Changing a minibinder against a rose ribonuclease H-like protein

The target, a putative ribonuclease H-like domain-containing protein from Rosa chinensis: MLCLNVDGAYVPSLQQGGIGGVLHNEKGEFIVGFAYRVPNVSSAYHTELLDIKSGLEIIQALGITNVALMSDCLEAVKAVTADDQDFSPLGTIVEEIKGLLGELHSIGIHHAYRTANHVAHRLAGFGFDSNIHMEWFFQAPEYGLDALQYDLII

The starting binder, 70 residues long: SKKKKKIKRKGLRQMAQQVFESAYESAKLSKELYENGIISKEDYEILRAKNQEIGRMVHRITKKLLQKLA

Predicted structure:
Amino acid sequence: MLCLNVDGAYVPSLQQGGIGGVLHNEKGEFIVGFAYRVPNVSSAYHTELLDIKSGLEIIQALGITNVALMSDCLEAVKAVTADDQDFSPLGTIVEEIKGLLGELHSIGIHHAYRTANHVAHRLAGFGFDSNIHMEWFFQAPEYGLDALQYDLII
Amino acid sequence: SKKKKKIKRKGLRQMAQQVFESAYESAKLSKELYENGIISKEDYEILRAKNQEIGRMVHRITKKLLQKLA
Repeated sequence: MLCLNVDGAYVPSLQQGGIGGVLHNEKGEFIVGFAYRVPNVSSAYHTELLDIKSGLEIIQALGITNVALMSDCLEAVKAVTADDQDFSPLGTIVEEIKGLLGELHSIGIHHAYRTANHVAHRLAGFGFDSNIHMEWFFQAPEYGLDALQYDLII
Repeated sequence: SKKKKKIKRKGLRQMAQQVFESAYESAKLSKELYENGIISKEDYEILRAKNQEIGRMVHRITKKLLQKLA
């Protein structure tokens, strides 16, 4: 079972944020990471939905299966796992995520406490601060390595 | 048809999975060879950069093709 941790960073005064995610194996070894800046977000919830969507899109494009996606946003986890169509203002994103989940198979979405998401948190901050879109494969970026060891202790 | 697109999308993801898994195994092997002193740091860095390129290519090519088959 692979684990994808996602975390978003929302800056209310700017209506902008950063999203980040890290895929690792059961031994905690880094496989894939991403960090993106996202403009025009209205809330932490909105930012986290974009983070989940981006993580699932990467998993889909790499053909990866058997993933537990971990988010510290319980509202987002509940929304994307609900049976009924989401008619809320962000329901279009929620339904896109549900569509991705239906196509991918063997992908679970779970709530996790923030203390387990340090690498994803650092990457989300980097995505916002650097205003870039980056992916890393097979070796974690330098600024995320110490956080990866910390997540493994938990 | 929807069935034909679904089969093509599944086949594409399976091919992407095979290429990505090979790059991941290559990355693990090259790191092991370097840590055991079998290959130089320079050669290891070349292999690591090549595996990075493969990961990016699989991601971006597959994403584009999946969008065409949506």

The site brought together a hydrophobic patch of target residues, I31, V32, L62, I64, F137 and F138, with polar neighbours including N25, Q60, E103, E135 and Q139. The binder's first helix presented F20 and Y24 to it, while the second ran from target Q139 past F137 to Q60. All structures and binding outcomes here came from a model's predictions, and none was measured. Each candidate was compared with the template, the best design up to that point.

The first candidate, A16L, was predicted to be severely damaging. Binder A16 had grazed target A61, L62 and G63, but leucine held no steady contact. Despite some new contacts along the second helix, the binder lost the R9 salt bridge to target E103 and the packing of F20 on target V32. The larger side chain may have disturbed how the helix sat.

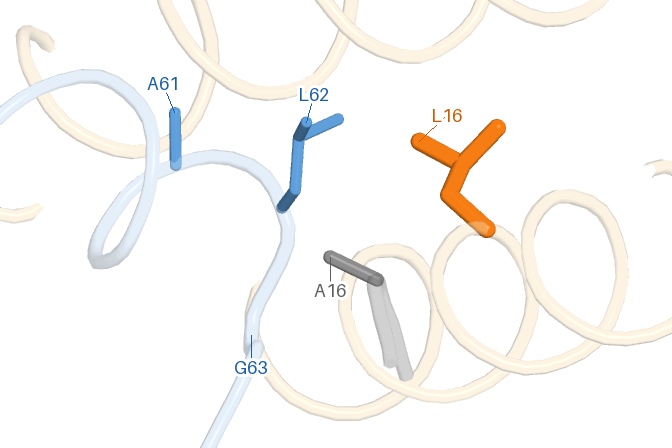
A16L beside target A61, L62 and G63, with the old side chain gray, the new one orange and target residues blue. Throughout, dashed lines are the polar contacts of just the one model drawn; a bond that most other predictions lack is treated as absent in the text.

L66F came out far behind in the prediction. On the second helix, leucine had packed against target Q60; phenylalanine kept that contact and reached A61 too. The contacts did not explain the penalty.

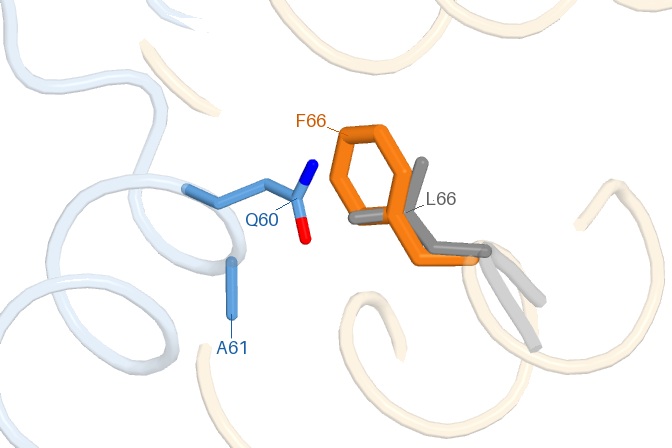
L66F with target Q60 and A61.

R60H was predicted to be tolerated. The binder's arginine had only brushed target E135, and histidine made no lasting contact, so its charge probably contributed little.

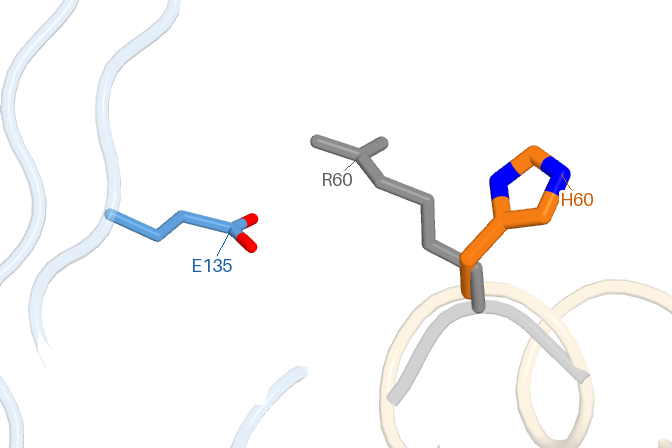
R60H near target E135.

Q17L left predicted binding about the same. Like glutamine, leucine lay against target G63, and it added packing on I64 and a main-chain hydrogen bond with L62. Elsewhere, binder R48 lost its hydrogen bond to target Q139, and the starting design remained the template.

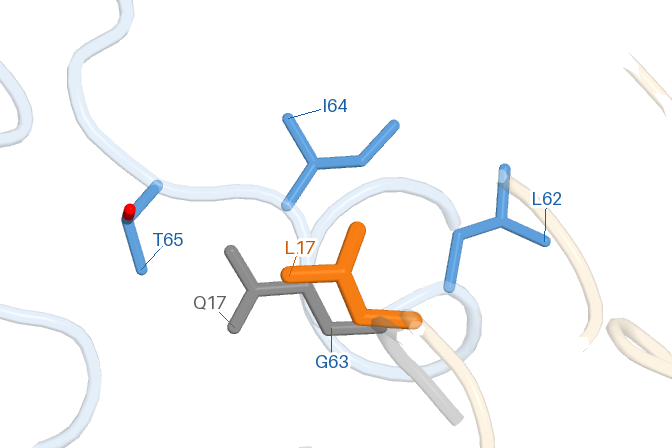
Q17L with target L62, G63, I64 and T65.

R13S/A23G was predicted to weaken binding greatly. Both changes shortened first-helix side chains. R13 had lightly touched target Q60, G63 and E103, whereas serine only skimmed G63, and glycine gave up most of A23's contact with target F138. Hydrogen bonds from binder Y24, R48 and T62 also went. Glycine can destabilize a helix, but neither change could be blamed individually.

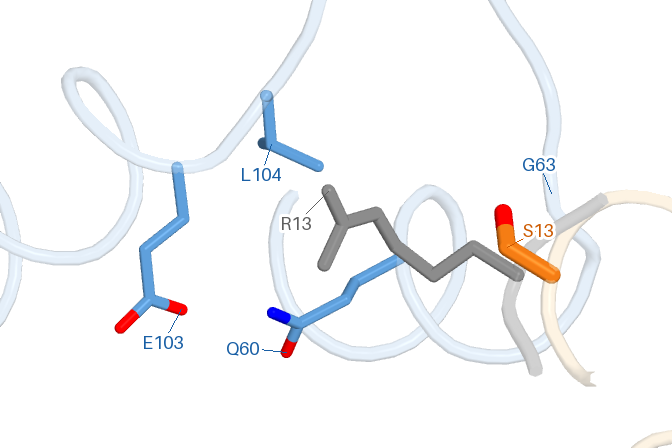
R13S with target Q60, G63, E103 and L104.

A16I/A23K also fell far behind in the prediction. Isoleucine packed on target L62 and lysine on F138, but several polar contacts were exchanged for others, and the binder's R9 salt bridge disappeared, as it had with A16L. That again suggested limited room at position 16, although the lysine could have contributed.

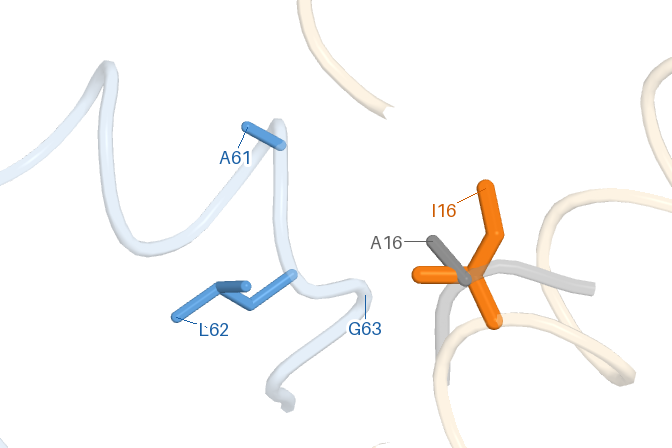
A16I beside target A61, L62 and G63.

For F20W/Y24R, the prediction was much worse. Binder F20 had nestled among target I31, V32, L62, I64, F137 and F138, while Y24 had packed on I31 and F138 and hydrogen-bonded to N25. With both replaced, the model could not place the binder reliably. Extra bulk or a charge against this hydrophobic patch might have been responsible.

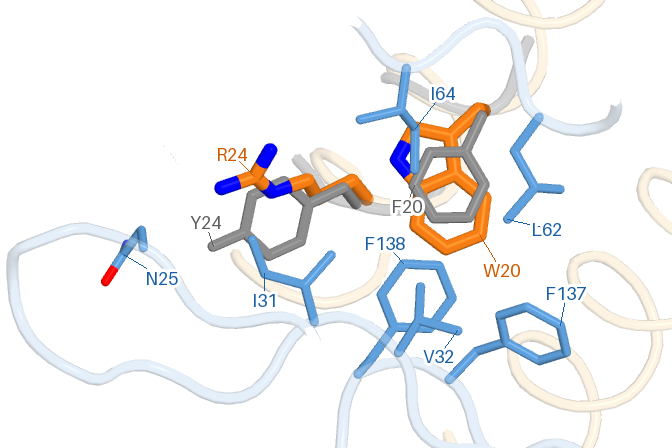
F20W/Y24R with target N25, I31, V32, L62, I64, F137 and F138.

Y24H was tolerated in the prediction. Histidine dropped the hydrogen bond to target N25 but still covered I31 and F138, suggesting that the tyrosine hydroxyl was dispensable.

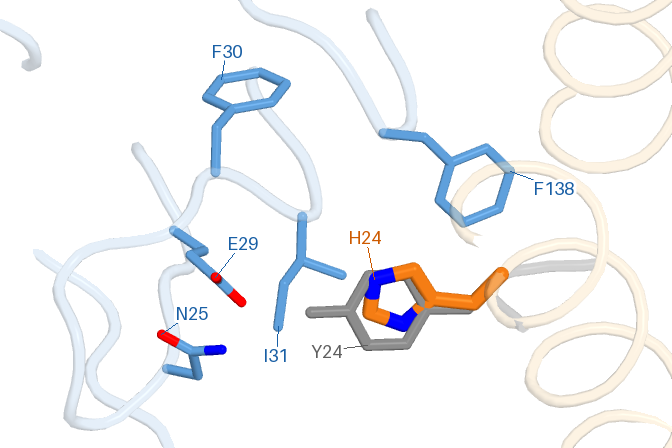
Y24H with target N25, I31 and F138.

F20I/R48Q came out level with the template in the prediction. Isoleucine retained only the contacts with target L62 and F138, and glutamine lost arginine's hydrogen bond to target Q139. New contacts from binder A16 and Q17 to target L62, and from Y24 to target E29, may have compensated. A smaller hydrophobic residue could apparently serve at position 20, at least in this pairing.

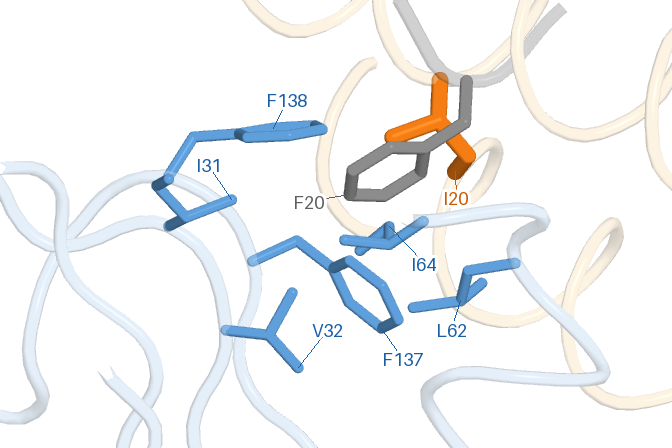
F20I among target I31, V32, L62, I64, F137 and F138.

G55A was predicted to strengthen binding. This second-helix glycine had scarcely reached target L62 and F137, whereas alanine packed against both F137 and F138, though binder V58 lost contact with target L62. The methyl group plausibly filled a small gap beside the aromatic rings, and alanine also favors a helix more than glycine does. This candidate became the template.

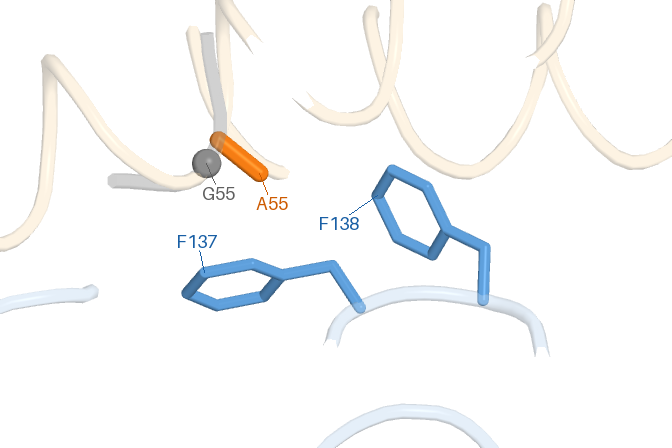
G55A against target F137 and F138.

On that template, F20K/H59Y was predicted to be highly damaging. Lysine kept only target L62 among F20's partners. Tyrosine, like the histidine before it, touched target I58 and E135, and it traded L62 for A61 and F137. The binder shifted, pulling its Y24 away from target N25 and I31. A charge in the hydrophobic patch was a plausible cause, but the tyrosine's effect could not be separated from it.

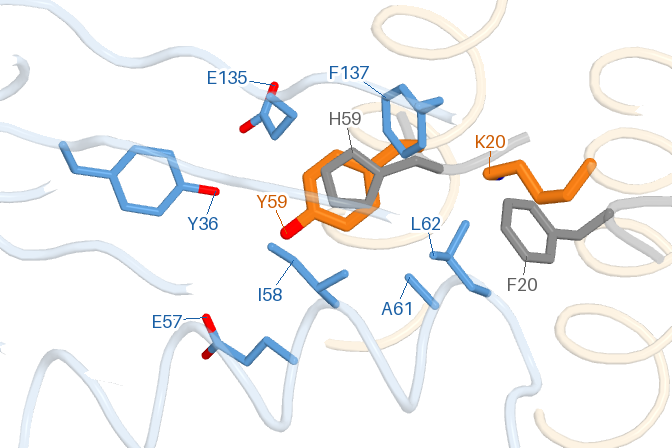
F20K/H59Y with target I58, A61, L62, E135 and F137.

Y24L made little difference to predicted binding. Leucine, like histidine earlier, packed on target I31 and F138 without bonding to N25. Covering that surface seemed to require neither a hydroxyl nor a ring.

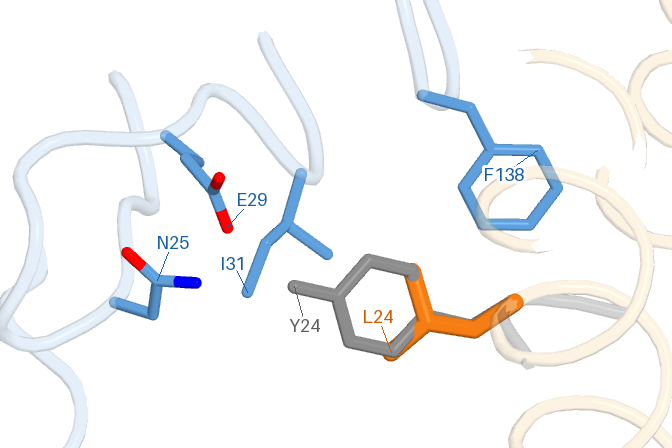
Y24L with target N25, I31 and F138.

R13E/Q52L was predicted to weaken binding. In this template, binder R13 had packed on target Q60 and hydrogen-bonded to the backbone of E103. Glutamate hydrogen-bonded to Q60 instead, bringing a negative charge near the acidic E103. Leucine at 52 still packed on target F137 but could not make glutamine's hydrogen bond to its backbone, and binder N51 lost contact with target F138. Either change could have been costly.

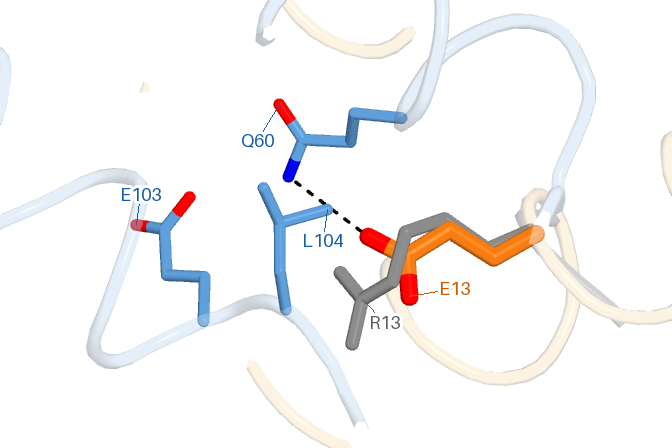
R13E with target Q60, E103 and L104.

Q52E was neutral in the prediction. Glutamate likewise kept the packing on target F137 and lost the backbone hydrogen bond. That bond therefore seemed optional, which cast some suspicion on R13E in the previous pair, although leucine at 52 was never tested alone.

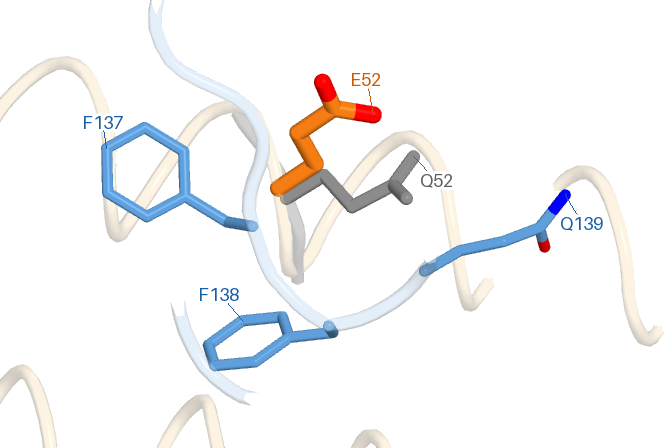
Q52E with target F137, F138 and Q139.

Q17R/N51D came out ahead in the prediction. Arginine preserved the contact with target G63 and extended to T65, packing against it and forming a hydrogen bond. Aspartate rested on target F138, as asparagine had. Arginine's long reach to a polar loop residue offered the more visible explanation, but neither change was tried alone. Both joined G55A in the template.

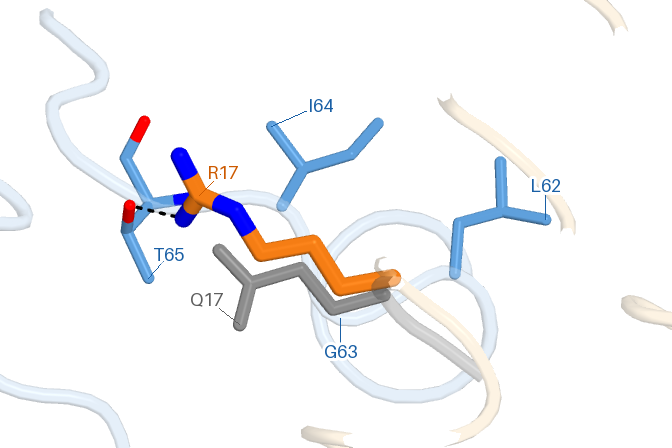
Q17R with target L62, G63, I64 and T65.

T62V was predicted to be tolerated. By this stage binder T62 simply packed on target A61, without the hydrogen bond of the starting design. Valine, nearly the same shape, did likewise, and the template kept its threonine.

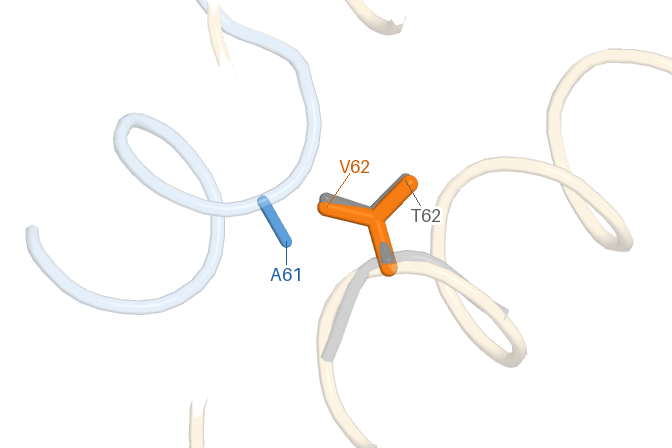
T62V against target A61.

D51I/T62F came out behind in the prediction. Isoleucine still packed on target F138, but phenylalanine made only glancing contact with target A61, and binder Q52 lost its hydrogen bond to the target F137 backbone. The ring may have fitted poorly where threonine and valine sat well, or removing the aspartate may have mattered.

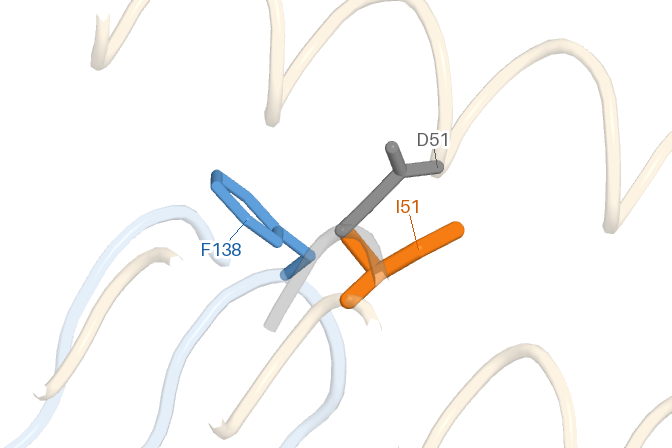
D51I against target F138.

The best design overall was Q17R/N51D/G55A. It came out ahead of the start in the prediction, with a confidently modelled interface.

Its sequence: SKKKKKIKRKGLRQMARQVFESAYESAKLSKELYENGIISKEDYEILRAKDQEIARMVHRITKKLLQKLA

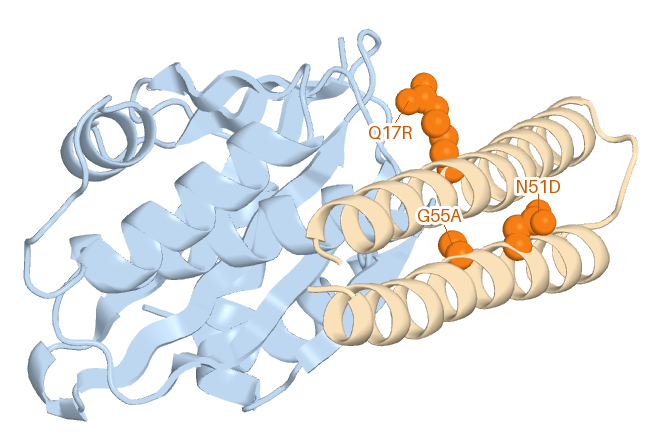
The final complex, with the target pale blue, the binder pale orange and side chains that differ from the start as orange spheres.

For this target, the predictions favored covering the hydrophobic patch, especially F137 and F138, with closely fitting side chains. Binder position 20 suited phenylalanine, with isoleucine tolerated in one pairing. Position 24 accepted tyrosine, histidine or leucine against target I31 and F138. Alanine was preferred to glycine at 55, and the best design kept alanine at 16 and 23, histidine at 59 and leucine at 66. Threonine or valine served at 62.

Around the edge, the favored design placed binder R9 and R13 against target E103, and R17 against target T65, the last supported only in combination with D51. The hydrogen bonds from binder positions 24 and 52 appeared expendable. The predictions argued against enlarging position 16 or putting phenylalanine at 66. Less certainly, because they came in pairs, they also discouraged tryptophan or lysine at 20, arginine at 24, glycine or lysine at 23, serine or glutamate at 13, and larger aromatic side chains at 59 and 62.